# Changing a minibinder against a bacterial Single Cache domain

The target is a bacterial Single Cache domain-containing protein, and the binder is a helical miniprotein of 93 residues.

Target sequence: MSKIALRIIGLAAAMALSTTAFAQEVGTAAEAQALVKKAIAHYKAAGKDKACADFAGAGEYQFKDLYVFVQQLDGNMICHGKNPALNGKNLSGLKDSDGIAFVAQFIDLVKTKGSGWVDYKWVNAGTKKIEPKSSYVEKGDGETFIGAGIYKP

Starting binder: MELLSKKELLDELAKTLDFASGFDLANEEDLLIVIMQFDSVRKRIKDKEIKKKIKEILEEMKEDAKNLDKFEDASEAKRKFKENVKKIKDLLK

Predicted starting complex, target first:
Amino acid sequence: MSKIALRIIGLAAAMALSTTAFAQEVGTAAEAQALVKKAIAHYKAAGKDKACADFAGAGEYQFKDLYVFVQQLDGNMICHGKNPALNGKNLSGLKDSDGIAFVAQFIDLVKTKGSGWVDYKWVNAGTKKIEPKSSYVEKGDGETFIGAGIYKP
Amino acid sequence: MELLSKKELLDELAKTLDFASGFDLANEEDLLIVIMQFDSVRKRIKDKEIKKKIKEILEEMKEDAKNLDKFEDASEAKRKFKENVKKIKDLLK
Repeated sequence: MSKIALRIIGLAAAMALSTTAFAQEVGTAAEAQALVKKAIAHYKAAGKDKACADFAGAGEYQFKDLYVFVQQLDGNMICHGKNPALNGKNLSGLKDSDGIAFVAQFIDLVKTKGSGWVDYKWVNAGTKKIEPKSSYVEKGDGETFIGAGIYKP
Repeated sequence: MELLSKKELLDELAKTLDFASGFDLANEEDLLIVIMQFDSVRKRIKDKEIKKKIKEILEEMKEDAKNLDKFEDASEAKRKFKENVKKIKDLLK
């Protein structure tokens, strides 16, 4: 298997090309909306455990600075793609640093319109700062909704 | 943001403490999320001196969260965070 050493060298070269990106690319509103729709279909088809694992892992549900979160309409976090410490917590009373009850707004929007955008502030894991964010949320399967957000410059 | 009575502040504090339970208090992102909830309660305080004192405590907690790697271990960081939460609780009673 002398080709293994050559493949490792080739993989390192490919990884070096992958790391030539100089800053994390910023997801667009259209990309966030498309990601949510794809995540809803995946959650329905694969079920909670498989879909939540995929949302938390490296892959098609975490690209650029985008990730998804899945919540119940009662405010319970089912799975958060970036911070598993939120899983299982009821977030219906959560407020951002400006006092915006953004989870309550997600729930109201989903119940009244099925989908939409909510502006709030949230921690950016890449910068370790509380930053402006806008999340697209859409009603999912059963009593759930899925969201993904973009950090605003 | 609407200012709260003392009874309403204690209710919001209790909800904030319940929210914070189960978080890993040695994780910077989690600490910032918890601090953000305490800051939301602080902004609704009528007493300007208490509001200012709690703001100072929250700024110390933010600095500690930024410097978690400078604590001797996770137990020291958790103890200091819990001591600061107790100071906030005592100011609101």

The site on the target includes a mostly looped stretch from N83 to G99 and a region of strands and loop from K121 to I130. It mixes hydrophobic residues (L86, L94, W122, V123) with lysines (K89, K95, K128). The binder faces it mainly with helices 1 and 2 and the loop between them.

All structures and effects reported here come from computation, not measurement. Each trial is made from, and compared with, the best design so far, called the template. Changes always refer to binder residues.

## Trial 1: I45V

I45V is predicted to leave binding about the same. Neither side chain at this loop position makes lasting contact with the target, so the template stays.

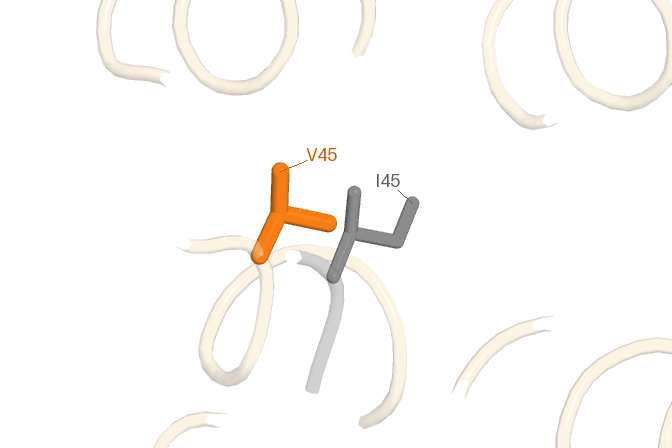
I45V, with no target residue near enough to draw; close-ups show old side chains in gray, new ones in orange and target residues in blue. Dashes in these pictures mark polar contacts in a single prediction; some don't hold up in repeat predictions, and the text doesn't count them.

## Trial 2: F23P

F23P is expected to reduce affinity and is dropped. In the loop after helix 1, F23 lies against target L86 and K89, whereas proline stays out of contact. New contacts from binder F19 and D24 apparently cannot replace the aromatic ring.

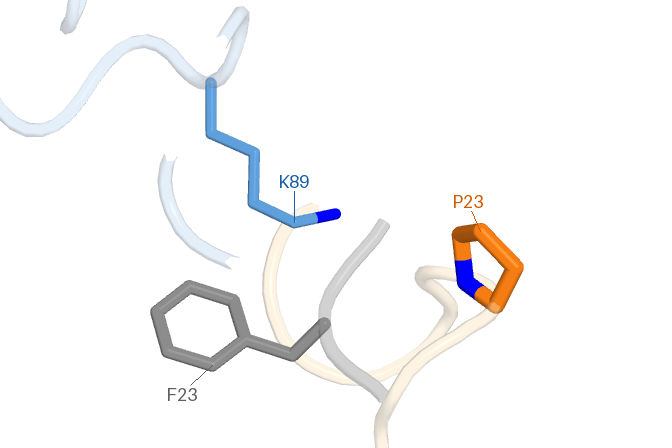
F23P near target K89, with the old binder overlaid on the new pose.

## Trial 3: M1Y, E28R, E29V, D30S

This set is predicted to impair binding severely and is discarded. In the template, M1 touches target G99, while E28, E29 and D30 of helix 2 meet target K128, V123 and N83, respectively. The variant cannot be placed reliably. Removing three acids and adding an arginine near a target lysine may be unfavorable, but no change is isolated.

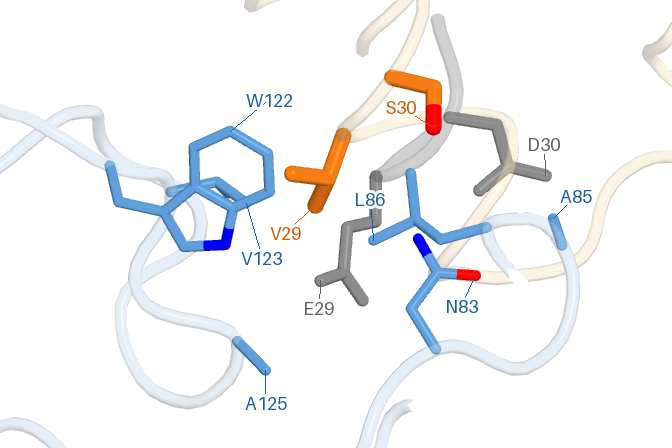
E29V and D30S near target N83, W122 and V123, with the variant overlaid on the earlier pose.

## Trial 4: I33A

Shortening I33 to alanine is predicted to impair binding. The isoleucine in helix 2 reaches target W122 and V123, and alanine keeps only W122. Although binder L32 picks up V123, this hydrophobic patch probably needs the larger side chain. I33 stays.

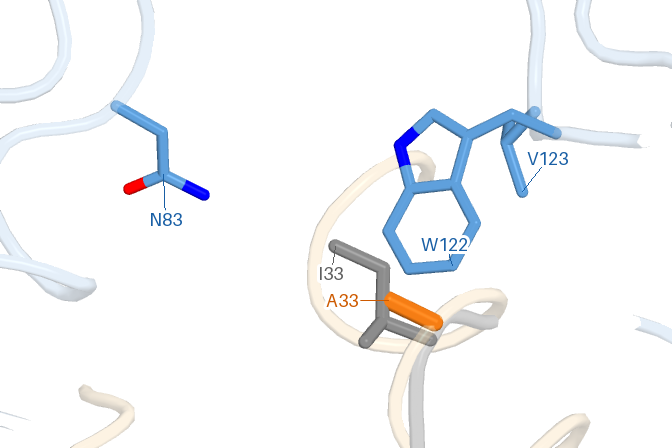
I33A beside target N83, W122 and V123.

## Trial 5: E12K, E29D, D30E, S40A

Together, these changes are expected to reduce affinity, and none is kept. D29 trades target V123 for N83 and a salt bridge with K128. E30 gives up the hydrogen bond to target N83 for contact with A85 and a salt bridge with K89. A40, like the serine, only grazes the target. In helix 1, K12 puts a positive charge near target K95. That repulsion or the lost hydrogen bond could outweigh the new salt bridges.

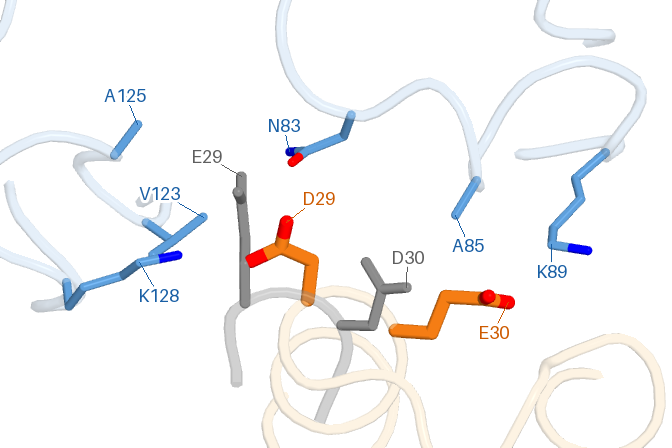
E29D and D30E among target N83, A85, K89, V123 and K128.

## Trial 6: M1P, F19L, E29S, Q37E

This combination is predicted to impair binding sharply and is set aside. It alters M1 and E29 along with F19, which covers target L91 and L94, and Q37, which touches target L94 and hydrogen-bonds to the K95 backbone. Glutamate lacks the amide hydrogens of glutamine, but with no dependable pose the cause remains open.

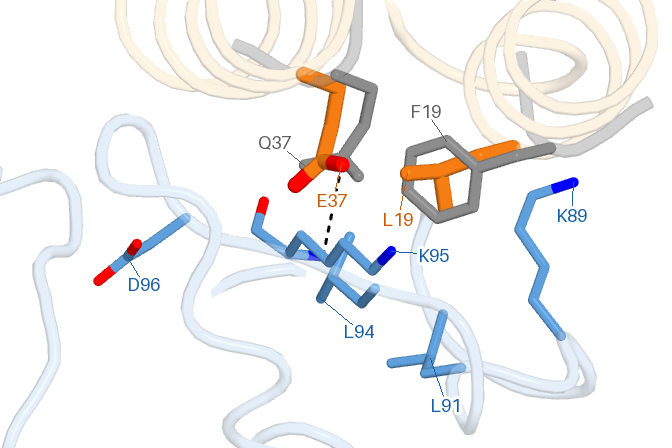
F19L and Q37E near target L91, L94 and K95.

## Trial 7: E12D

No appreciable change in affinity is expected from E12D. Both acids only brush target K95, and the charge is preserved. The template keeps E12.

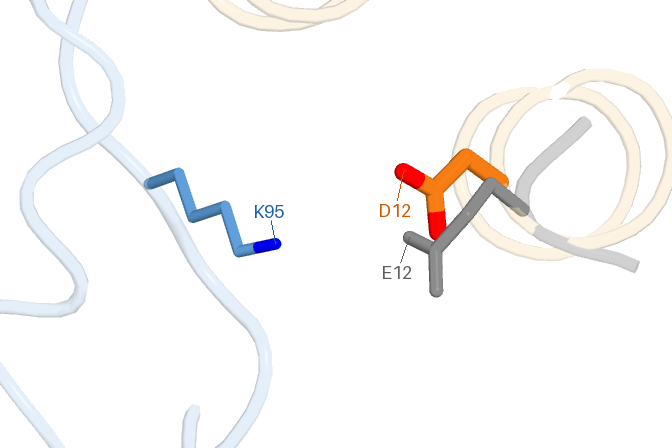
E12D beside target K95.

## Trial 8: K15F, F19L, K66Q

These changes are predicted to improve binding greatly, and the variant becomes the template. K15 in helix 1 had no stable contact, but F15 rests on target G93 and L94. A turn away, L19 only skims target K89, L91 and L94, while position 66 in helix 3 stays clear of the target. Binder E12 now lies against target K95. A flat ring suits the exposed backbone of a glycine beside a leucine, so F15 is a plausible contributor, though it is not tested alone.

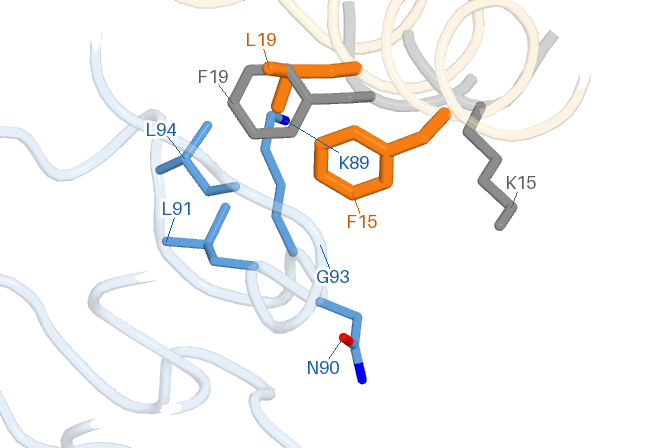
K15F and F19L near target K89, L91, G93 and L94.

## Trial 9: I33F, M36I, L68I

A large reduction in affinity is expected from this trio, which is not kept. In the template, M36 of helix 2 lies among target D96, S97, W122 and I130, close to I33, while loop residue L68 is off the interface. The variant's placement is uncertain. A bulky ring and a branched side chain may fit poorly around target W122, even though both are hydrophobic.

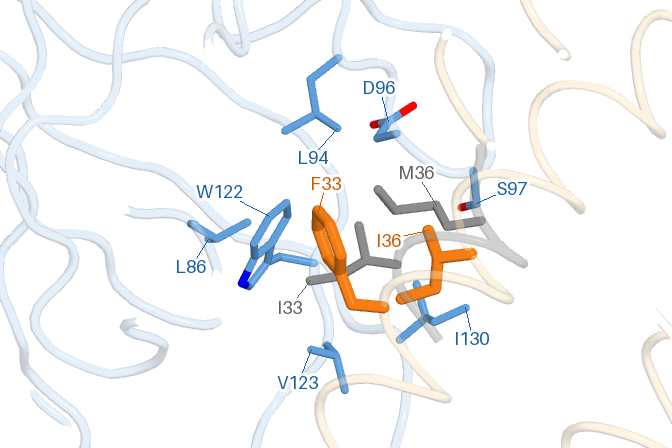
I33F and M36I around target D96, S97, W122, V123 and I130.

## Trial 10: F15N, E29T, I33T

These changes are predicted to impair binding strongly, so the template stands. N15 loses the ring's contacts with target G93 and L94. T29 still meets target V123, but T33 retains only W122, as alanine did. Binder E28 gains a salt bridge with target K128, yet losing hydrophobic cover in two places probably matters more.

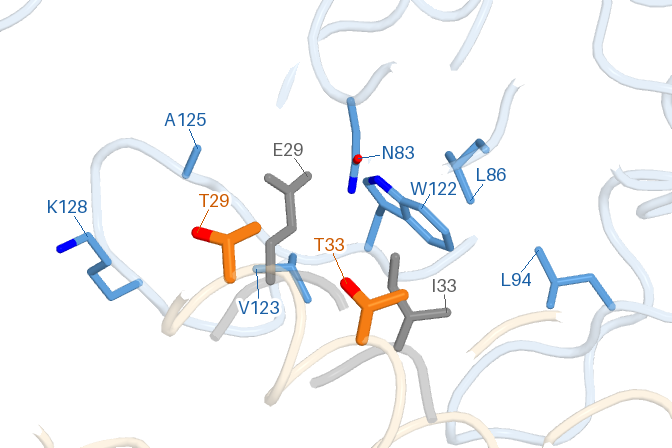
E29T and I33T near target N83, W122, V123 and K128.

## Trial 11: L31Q

L31Q is expected to enhance affinity and enters the template. Neither residue at this helix 2 position contacts the target, so the effect seems indirect, perhaps a shift in how the helix sits. Binder M36 gains target F102, D39 reaches target S97, and Q66 hydrogen-bonds to the target K128 backbone, while I33 loses target V123.

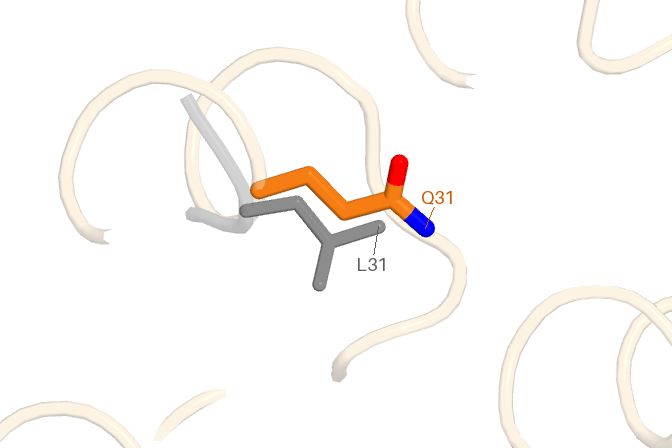
L31Q, with no target residue close enough to show.

## Trial 12: E29D

On its own, E29D is predicted to have little effect on binding and is not adopted here. The shorter acid keeps target V123 and lets go of A125, suggesting that the latter contact is dispensable.

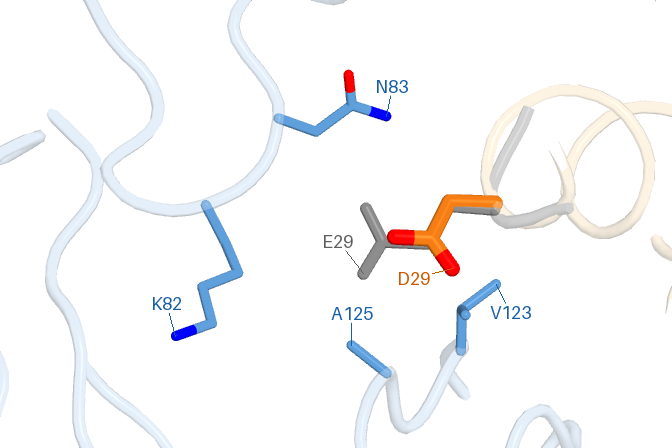
E29D near target N83, V123 and A125.

## Trial 13: G22E

With G22E, expected affinity is essentially unchanged. The loop glycine hardly reaches target K89, and glutamate lies against it. Despite the complementary charges, no salt bridge appears. G22 remains.

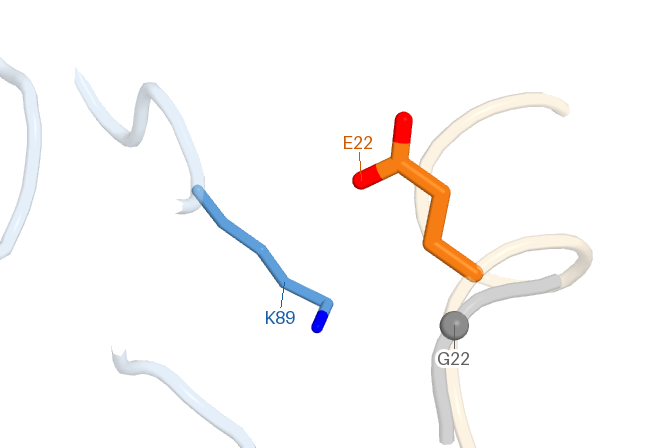
G22E beside target K89.

## Trial 14: E12Q, E29P, D30S, Q66F

This set is predicted to impair binding and is left behind. Q12 loses the salt bridge to target K95, P29 leaves target V123 and A125, and S30 no longer hydrogen-bonds to target N83. F66 touches target K128 but cannot make glutamine's hydrogen bond to its backbone. The lost polar pairings may explain the result, though their shares are unknown.

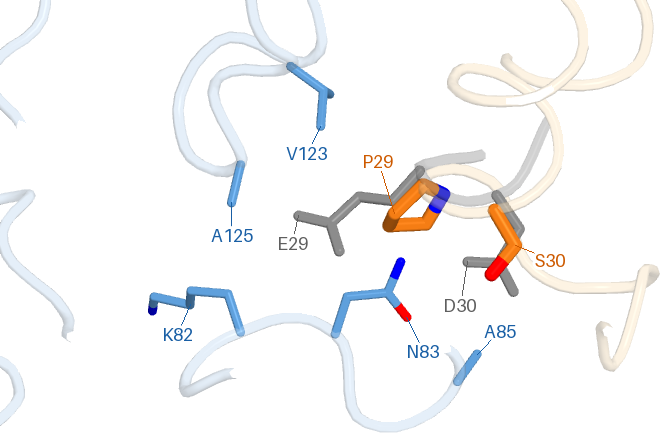
E29P and D30S near target N83, A85, V123 and A125.

## Trial 15: F23L, E29D, Q37H

Predicted binding holds about level with these changes, and the template is retained. L23 keeps target A85 but loses L86 and K89, and D29 again keeps target V123. H37 preserves both the contact with target L94 and the hydrogen bond to the K95 backbone, so histidine appears able to stand in for glutamine.

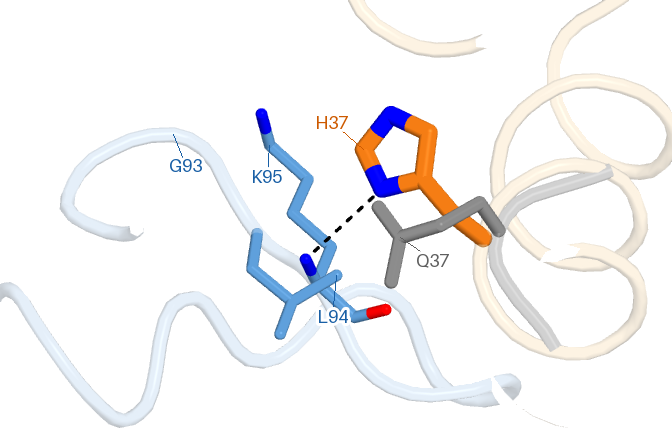
Q37H beside target G93, L94 and K95.

## Trial 16: E12D, L19Q, M36Y

These changes are expected to reduce affinity greatly and are discarded. In the template, E12 pairs with target K95, L19 touches target K89, and M36 nestles among target D96, S97, F102, W122 and I130. No trustworthy pose emerges. Tyrosine may be too bulky for the methionine's niche, but the other changes could contribute.

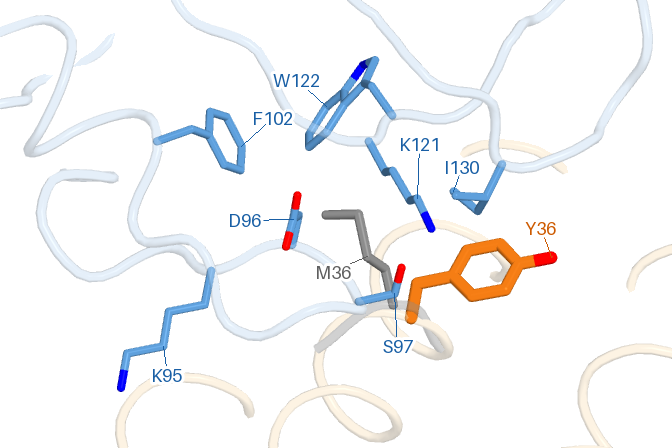
M36Y among target D96, S97, F102, W122 and I130.

## Trial 17: L17E, E29D, D39A, K78E

This combination is predicted to improve binding and becomes the template. Positions 17 in helix 1 and 78 in helix 4 remain off the interface. D29 keeps target V123, and A39 touches target S97 as the aspartate did. Binder D18, L19 and S21 gain backbone hydrogen bonds to target K89. These bonds, or a more negative binder facing a lysine-rich site, may help, but no single change can be credited.

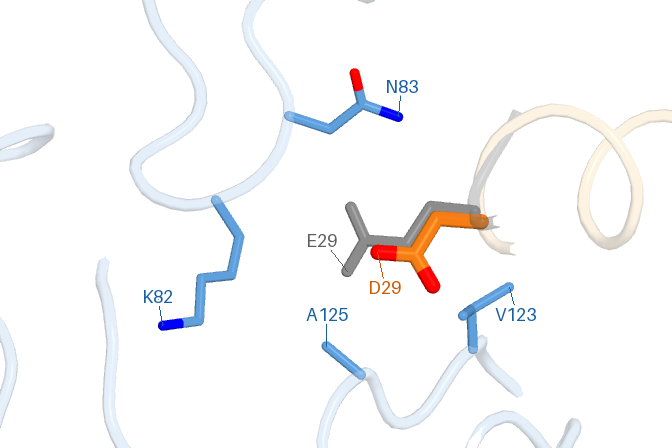
E29D beside target N83, V123 and A125.

## Trial 18: V41I

V41I is expected to leave affinity much as it is. Neither residue at this helix 2 position engages the target, and V41 stays.

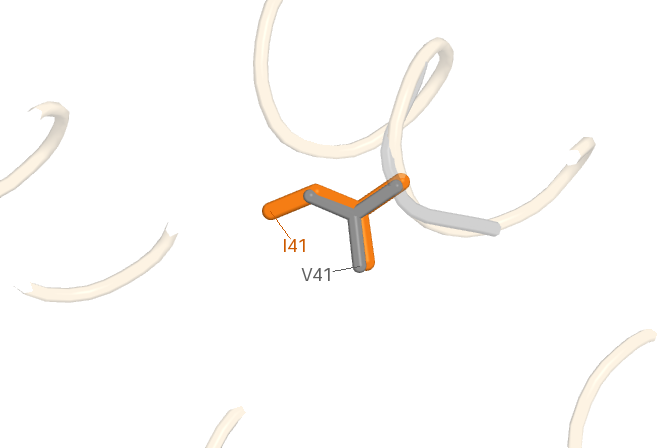
V41I, with no target residue within drawing range.

## The final design

The best design comes from trial 17 and carries K15F, L17E, F19L, E29D, L31Q, D39A, K66Q and K78E. It is predicted to bind far better than the start, with a confidently modelled interface.

Final binder: MELLSKKELLDELAFTEDLASGFDLANEDDQLIVIMQFASVRKRIKDKEIKKKIKEILEEMKEDAQNLDKFEDASEAERKFKENVKKIKDLLK

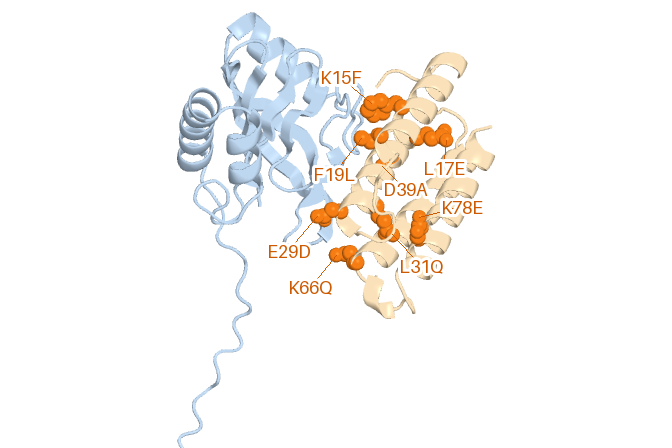
The final complex, with the target in pale blue, the binder in pale orange and the changed side chains as orange spheres.

## What this target wants

The predictions favor hydrophobic side chains of the right shape: F15 over target G93 and L94, F23 against target A85, L86 and K89, and L32, I33 and flexible M36 around target W122, V123 and I130. Single changes support keeping F23 over proline and I33 over alanine, while the evidence for F15 and M36 comes from combined changes.

Around this core, the favored designs have an acid at binder position 12 for target K95, D30 for target N83, and a hydrogen-bond donor at 37 for the target K95 backbone. In the final model, binder K43 pairs with target D98, and the backbone at the end of helix 1 holds target K89. Either acid serves at 29, and glutamine is preferred to leucine at 31, although it does not touch the target.

The predictions argue against small or polar replacements in the hydrophobic core and, less conclusively, against rings at 33 or 36, replacing D30, and adding positive charge near the target's lysines.